# Nanobody variants against V-type ATP synthase subunit F

The target is V-type ATP synthase subunit F from a Methanomicrobiales archaeon.

Target sequence: MKMAVLGDEDLVWGMMLAGIRKARITKGPDDTREALNEWLRSPEIGVILLAGYAADQVRPFLSTVRKSRRLYPLIIEIRDESRRESNQSDPVGSERMGGTHGEGSHG

Starting nanobody, numbered sequentially along the chain: QVQLVESGGGLVQAGDSLRLSCAASGRTFEDWSMGWFRQAPGKERERVASISWDGIRTDYADSVKGRFTISRDNAKRTLYLQMNTLKPEDTAVYYCAALTPTSAAYWGQGTQVTVSS

The two are predicted to dock like this:
């Protein structure tokens, strides 16, 4: 199974360095829902990394997905709201398959 | 399919300038988000610069700010990296990267830049 990432530029480019080949920089809530719908239909995708701000923009949609009782894909929200949302600061800055540097997570 | 081919690398002296190009083939280039990455011997690949799909946002690694400029020419389907005031620490293989509207990520094969002191 493969991983996909959806969010802002920093998250997406960072995850491309980690080897993710399904990646989208979202243009807004409609684009986020479109990407999620596409990936929910893709049996090869087991995990979706979703930027927290993007998840917030589509919360009702995510609730509907949870009601579907899917076992996969797992949708993991990547949070950095205290550093990213303190007067619109935008820091970030993971984890590869092999666990090279992911033990210091602060998501 | 999408193909990315970097060119313009070479051997230069510290303080020189060099311009890298990334020729893209495939579908509509102007909708792609693109970036330059590099990998020095013994180090992991790192982002050098990126440009958003709409062209409004650019970002640079701290080590190259003020010296490198990312740009694109949609008519030629080419991404550029202008590298000024080169330092030996900039020695690396430089890679072009792209994100297409279909959420697919692509890497080029790389071009070697060597900066001698």
């Amino acid at each position: 199974m493969k991983m996909a990432v959806l969010g802002d530029e920093d998250l997406v480019w960072g995850m491309m360095l980690a080897g993710i080949r399904k990646a989208r920089i979202t243009k807004g809530p409609d684009d986020t829902r479109e990407a999620l719908n596409e990936w929910l239909r893709s049996p090869e995708i087991g995990v979706i990394l979703l930027a927290g701000y993007a998840a917030d923009q589509v919360r009702p949609f995510l609730s509907t997905v949870r009601k579907s009782r899917r076992l996969y894909p797992l949708i993991i929200e990547i949070r950095d709201e205290s550093r990213r949302e303190s007067n619109q600061s935008d820091p970030v800055g993971s984890e590869r398959m092999g666990g090279t540097h992911g033990e210091g997570s602060h998501g | 399919q999408v193909q990315l081919v970097e060119s313009g690398g070479g051997l230069v002296q510290a303080g020189d300038s060099l311009r890298l190009s990334c020729a893209a083939s495939g579908r509509t280039f102007e909708d792609w988000s693109m970036g330059w990455f590099r990998q020095a011997p013994g180090k992991e690949r790192e982002r050098v610069a990126s440009i958003s799909w709409d062209g409004i946002r650019t970002d640079y690694a701290d080590s190259v700010k003020g010296r490198f400029t990312i740009s694109r020419d949609n008519a030629k389907r080419t991404l550029y990296l202008q590298m000024n005031t080169l330092k030996p620490e900039d020695t690396a293989v430089y890679y072009c990267a792209a994100l297409t509207p279909t959420s697919a990520a692509y890497w080029g094969q790389g071009t070697q830049v060597t900066v001698s002191s």

All structures and changes in binding described here are predicted, not measured.

## 1. Positions 97 and 99

We mutate A to T at position 97 and L to P at position 99 in CDR3. A97 touches target W13, while L99 lies against target V12, W13, M16, A23 and I25. After these mutations, predicted affinity is lower, so we keep the starting sequence. No reliable pose emerges, though proline plausibly distorts the loop over this hydrophobic patch.

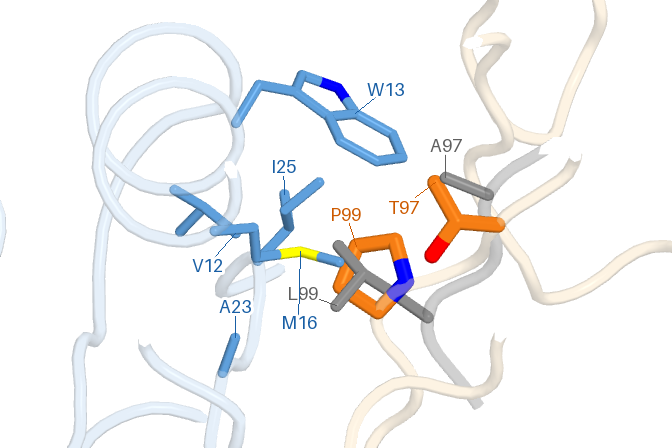
L to P at 99 and A to T at 97 (old side chains gray, new orange), with target V12, W13, M16, A23 and I25 in blue. Here and below, any dashes link polar atoms that lie close in one sampled model; a bond that most other predictions lack is treated as absent in the text.

## 2. Positions 53 and 57

In CDR2 we try W to Y at position 53, which rests on target K27, and R to K at position 57, which grazes target E9. The modelled complex is tighter, and this becomes the parent sequence. Y53 keeps the K27 contact and K57 forms a salt bridge with E9; either mutation could be responsible.

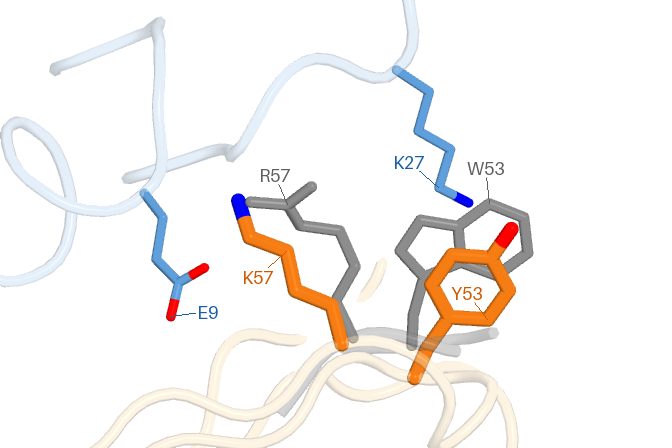
W to Y at 53 and R to K at 57, with target E9 and K27.

## 3. Positions 33, 59 and 99

This variant combines S to I at position 33, D to E at 59 and L to M at 99. S33 in CDR1 brushes target W13 and I25, D59 sits near the like charges of target E9 and D10, and L99 covers the hydrophobic patch. Predicted binding declines sharply, and the parent stays. Without a trustworthy pose, I cannot assign a cause.

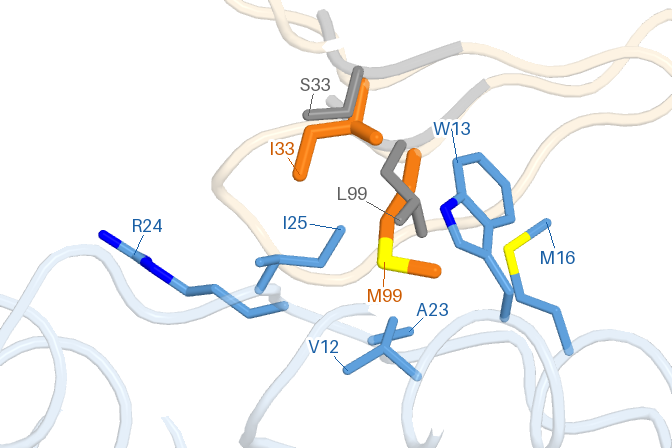
L to M at 99 and S to I at 33, overlaid on the earlier pose, with target W13, M16 and I25.

## 4. Position 50

S50 in CDR2 hydrogen-bonds to target E9 and touches W13. Our calculations indicate that S to R at position 50 disfavors complex formation, so we drop it. R50 keeps the W13 contact, bonds to the E9 backbone and pairs with D10, but the binder's R47 loses its hold on all three. The new arginine seems to displace one already well placed.

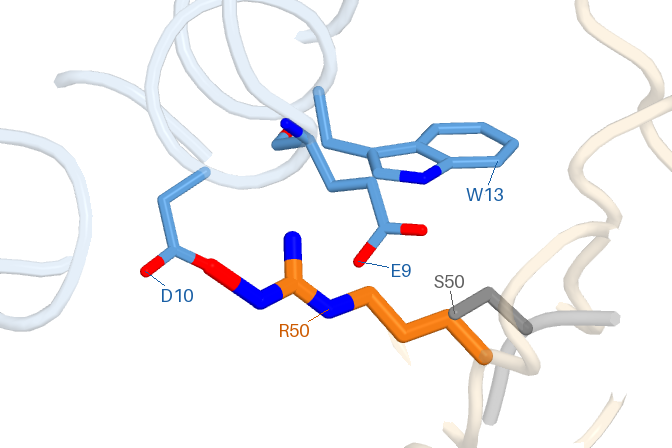
S to R at 50, with target E9, D10 and W13.

## 5. Position 52

S52 in CDR2 makes no lasting target contact. After S to L at position 52, predicted affinity is much higher, and the mutation is carried forward. Leucine packs against target E9, probably filling space that serine leaves empty. Even a glutamate offers nonpolar carbons to lean on.

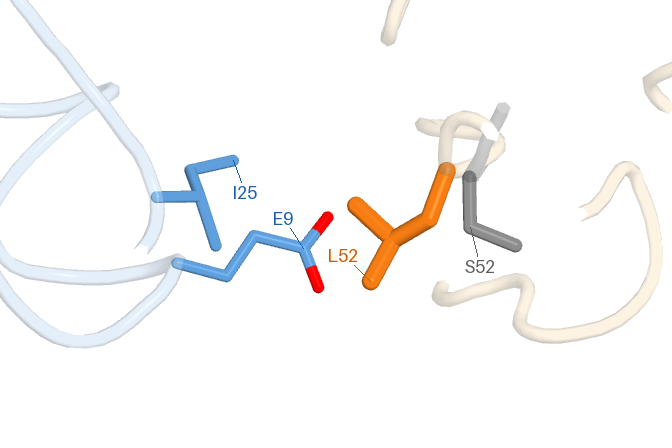
S to L at 52, with target E9 and I25.

## 6. Position 52

Next comes L to Y at position 52, replacing the leucine against target E9. The modelled complex is weaker, so leucine stays. Tyrosine also contacts E9, so the contacts alone don't explain the loss; a flat, larger ring may fit less well.

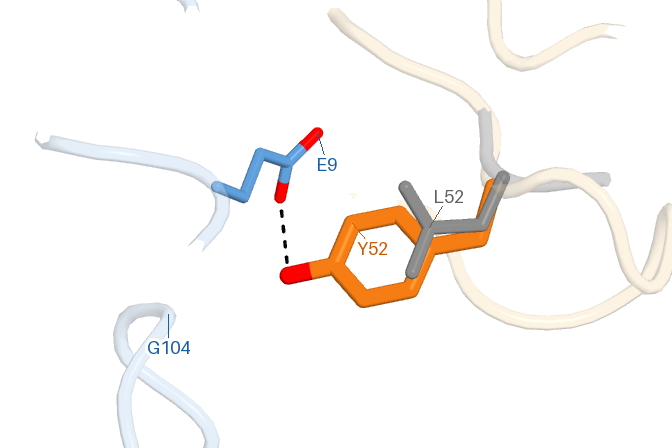
L to Y at 52, the old binder overlaid on the new pose, with target E9 and G104.

## 7. Positions 52 and 53

We introduce L to R at position 52 and Y to N at 53, whose present side chains meet target E9 and K27, respectively. Predicted binding declines, and neither is kept. R52 gains a salt bridge to E9 and touches target I25, but N53 hardly reaches K27. Losing the leucine, the ring or both apparently outweighs the added charge pair.

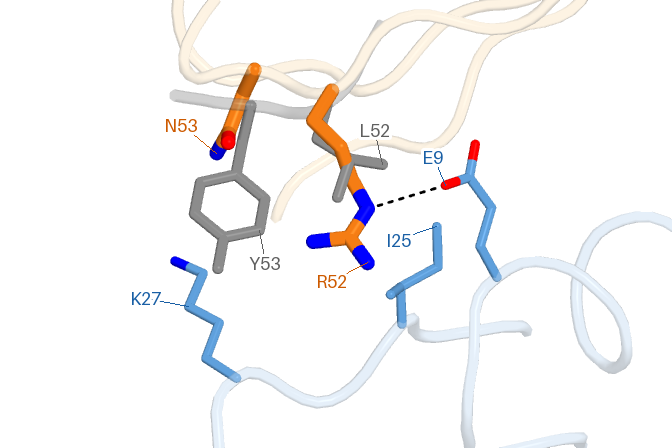
L to R at 52 and Y to N at 53, with target E9, I25 and K27.

## 8. Positions 34 and 104

Here we make M to L at position 34, which skims target W13, and A to D at 104, which skims target R21 and A23. The calculations favor complex formation, giving a new parent sequence. L34 remains peripheral, while D104 forms a salt bridge with target K22. That pairing is a plausible explanation, though untested alone.

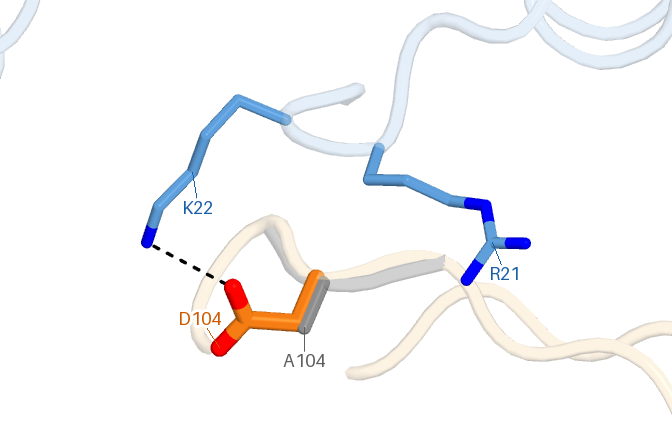
A to D at 104, with target R21 and K22.

## 9. Positions 52 and 105

The mutations are L to A at position 52, against target E9, and A to W at 105, which contacts target M16 and R21 and bonds backbone to backbone with R21. Predicted affinity is much lower, and the parent stands. There is no dependable pose, but alanine probably gives up leucine's packing, and tryptophan may crowd the backbone pairing.

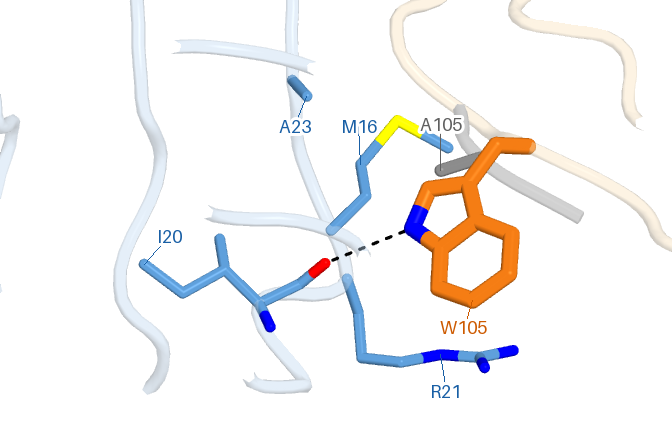
A to W at 105, with target M16, I20, R21 and A23.

## 10. Positions 33, 99 and 102

We combine S to D at position 33, L to I at 99 and T to S at 102. S33 lightly touches target W13 and I25, L99 spans the hydrophobic patch, and T102 grazes target K22. The modelled complex is tighter, and all three mutations are carried forward.

D33 now packs against W13 and I25, I99 keeps the patch except V12, and S102 makes a backbone hydrogen bond with K22. The binder's L52 also reaches I25. The loops seem to settle more closely, though no single mutation can take the credit.

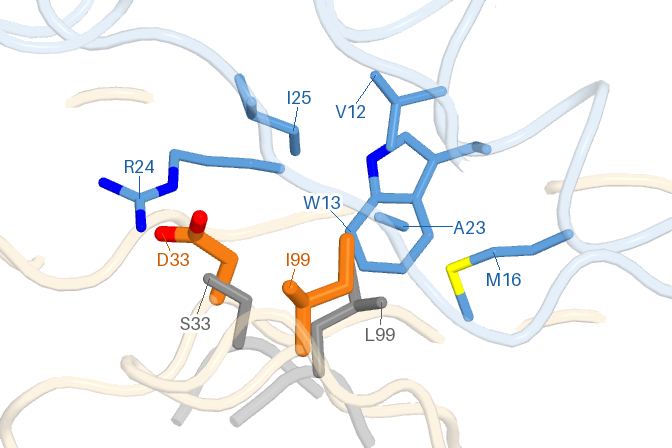
L to I at 99 and S to D at 33, with target V12, W13, M16, A23 and I25.

## 11. Positions 33, 99 and 106

This variant has D to M at position 33, I to Y at 99 and Y to F at 106. D33 and I99 share target W13 and I25, I99 also meets M16 and A23, and Y106 brushes M16. Predicted binding declines steeply, so the parent remains.

M33 loses W13, Y99 trades I25 for V12, and F106 stays marginal. The binder's A97 gains target M16, but its S103 leaves target W39. I suspect the bulkier side chains shift CDR3.

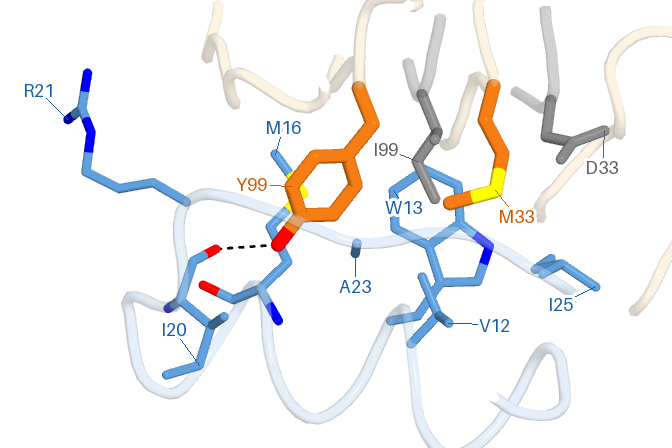
I to Y at 99 and D to M at 33, with target V12, W13, M16, A23 and I25.

## 12. Position 98

A98 in CDR3 only grazes target M16. The calculations find A to G at position 98 roughly neutral for complex formation, and the parent is retained. Glycine is equally peripheral, so the methyl group probably contributes little.

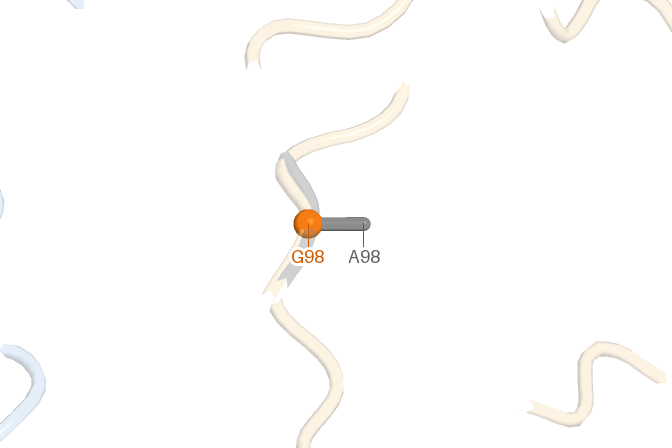
A to G at 98, with no target residue close enough to draw.

## 13. Positions 56, 101 and 103

We try I to V at position 56, P to Y at 101 and S to A at 103. I56 has no stable contact, and P101 skims target R24. S103 hydrogen-bonds to R24, touches target W39 and pairs with the A23 backbone. Predicted affinity is about the same, so the parent stays.

V56 remains unengaged, and Y101 only brushes target R24 and E34. A103 loses the R24 bond but keeps the rest, suggesting that the hydroxyl is dispensable.

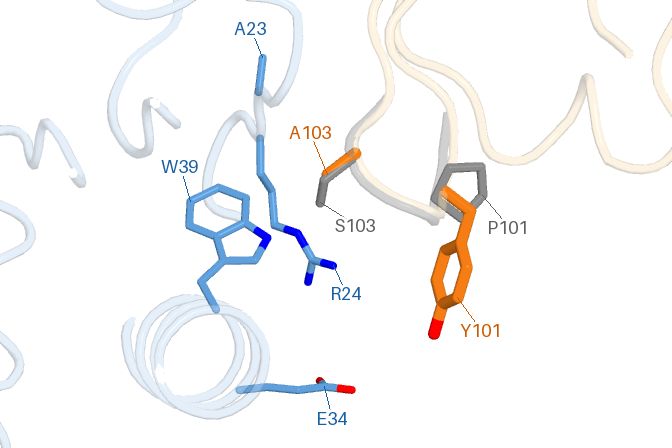
S to A at 103 and P to Y at 101, with target A23, R24, E34 and W39.

## 14. Position 102

S102 makes a backbone hydrogen bond with target K22. With S to D at position 102, the modelled complex is essentially no different, and we keep serine. The bond persists and the binder's A105 gains a backbone hydrogen bond with target R21. No salt bridge appears, which may explain why the charge adds nothing.

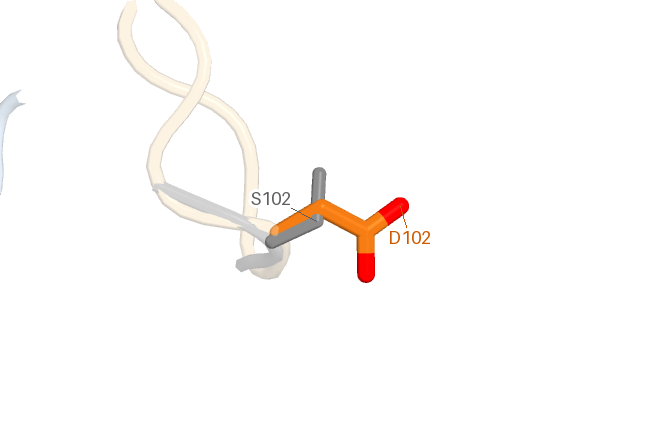
S to D at 102, with no target residue near enough to show.

## 15. Positions 34 and 57

We pair L to M at position 34, on the fringe of target W13, with K to S at 57, which is salt-bridged to target E9. Predicted binding holds steady, and the parent is kept. M34 stays marginal and S57 loses steady contact. The bridge appears expendable, perhaps because the binder's R47 also engages E9.

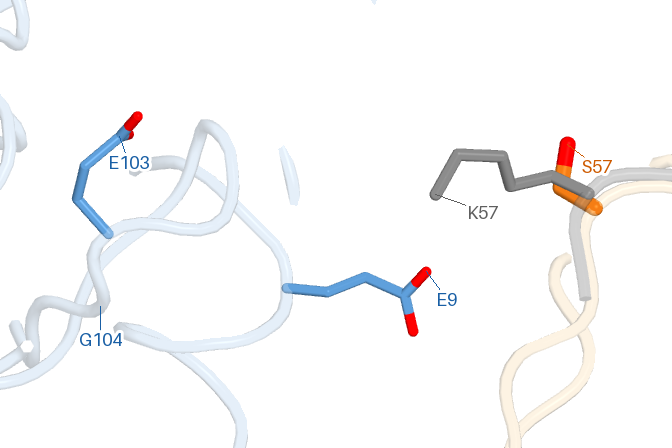
K to S at 57, with target E9, E103 and G104.

## 16. Positions 33, 52 and 57

The mutations are D to M at position 33, L to K at 52 and K to E at 57. D33 contacts target W13 and I25, L52 contacts E9 and I25, and K57 pairs with E9. The calculations strongly disfavor complex formation, and the parent stays.

M33 keeps both contacts, but K52 scarcely reaches E9 and E57 disengages. Lost leucine packing and a negative charge near E9 are likely contributors, though methionine may also cost something.

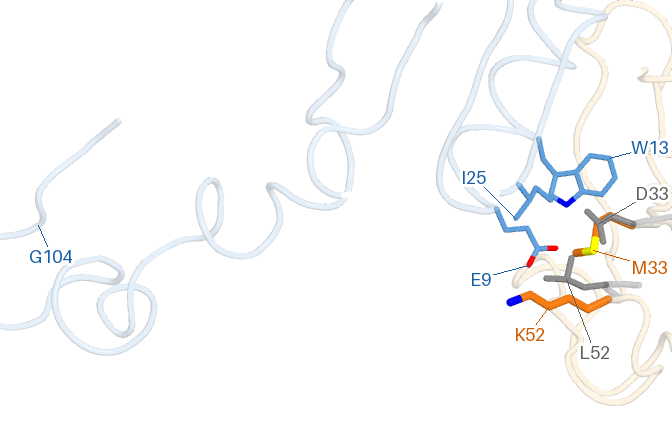
D to M at 33 and L to K at 52, with target E9, W13, I25 and G104.

## What the predictions favor

The best design is variant 10, with a confidently modelled interface and much stronger predicted binding than the start.

Final sequence: QVQLVESGGGLVQAGDSLRLSCAASGRTFEDWDLGWFRQAPGKERERVASILYDGIKTDYADSVKGRFTISRDNAKRTLYLQMNTLKPEDTAVYYCAAITPSSDAYWGQGTQVTVSS

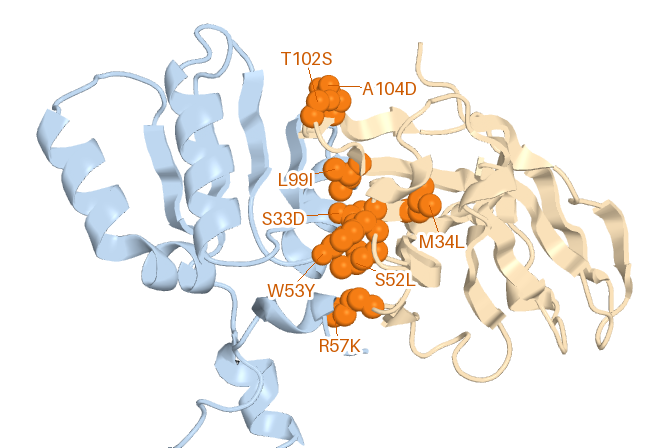
The final complex, target pale blue and binder pale orange, with side chains that differ from the start as orange spheres.

The predictions favor hydrophobic cover over target W13, M16, L17 and I25. Binder framework residues F37, R45 and W107 supply part of it, alongside a branched aliphatic residue at 99 and a compact one, aspartate, at 33. Near target E9 and D10, they favor R47 with a small neighbor at 50, and leucine at 52, the clearest single gain. An aromatic residue at 53 covers target K27.

Along target R21 to A23, they favor CDR3 backbone hydrogen bonds, small residues at 103 and 105, and aspartate at 104 for K22. Binder positions 34, 56, 98, 101 and 102 appear more tolerant, as does serine at 57.

Avoid arginine at 50 and replacing L52. Proline, methionine or tyrosine at 99, methionine at 33, glutamate at 57 and tryptophan at 105 are also suspect, although each was tried only in combination.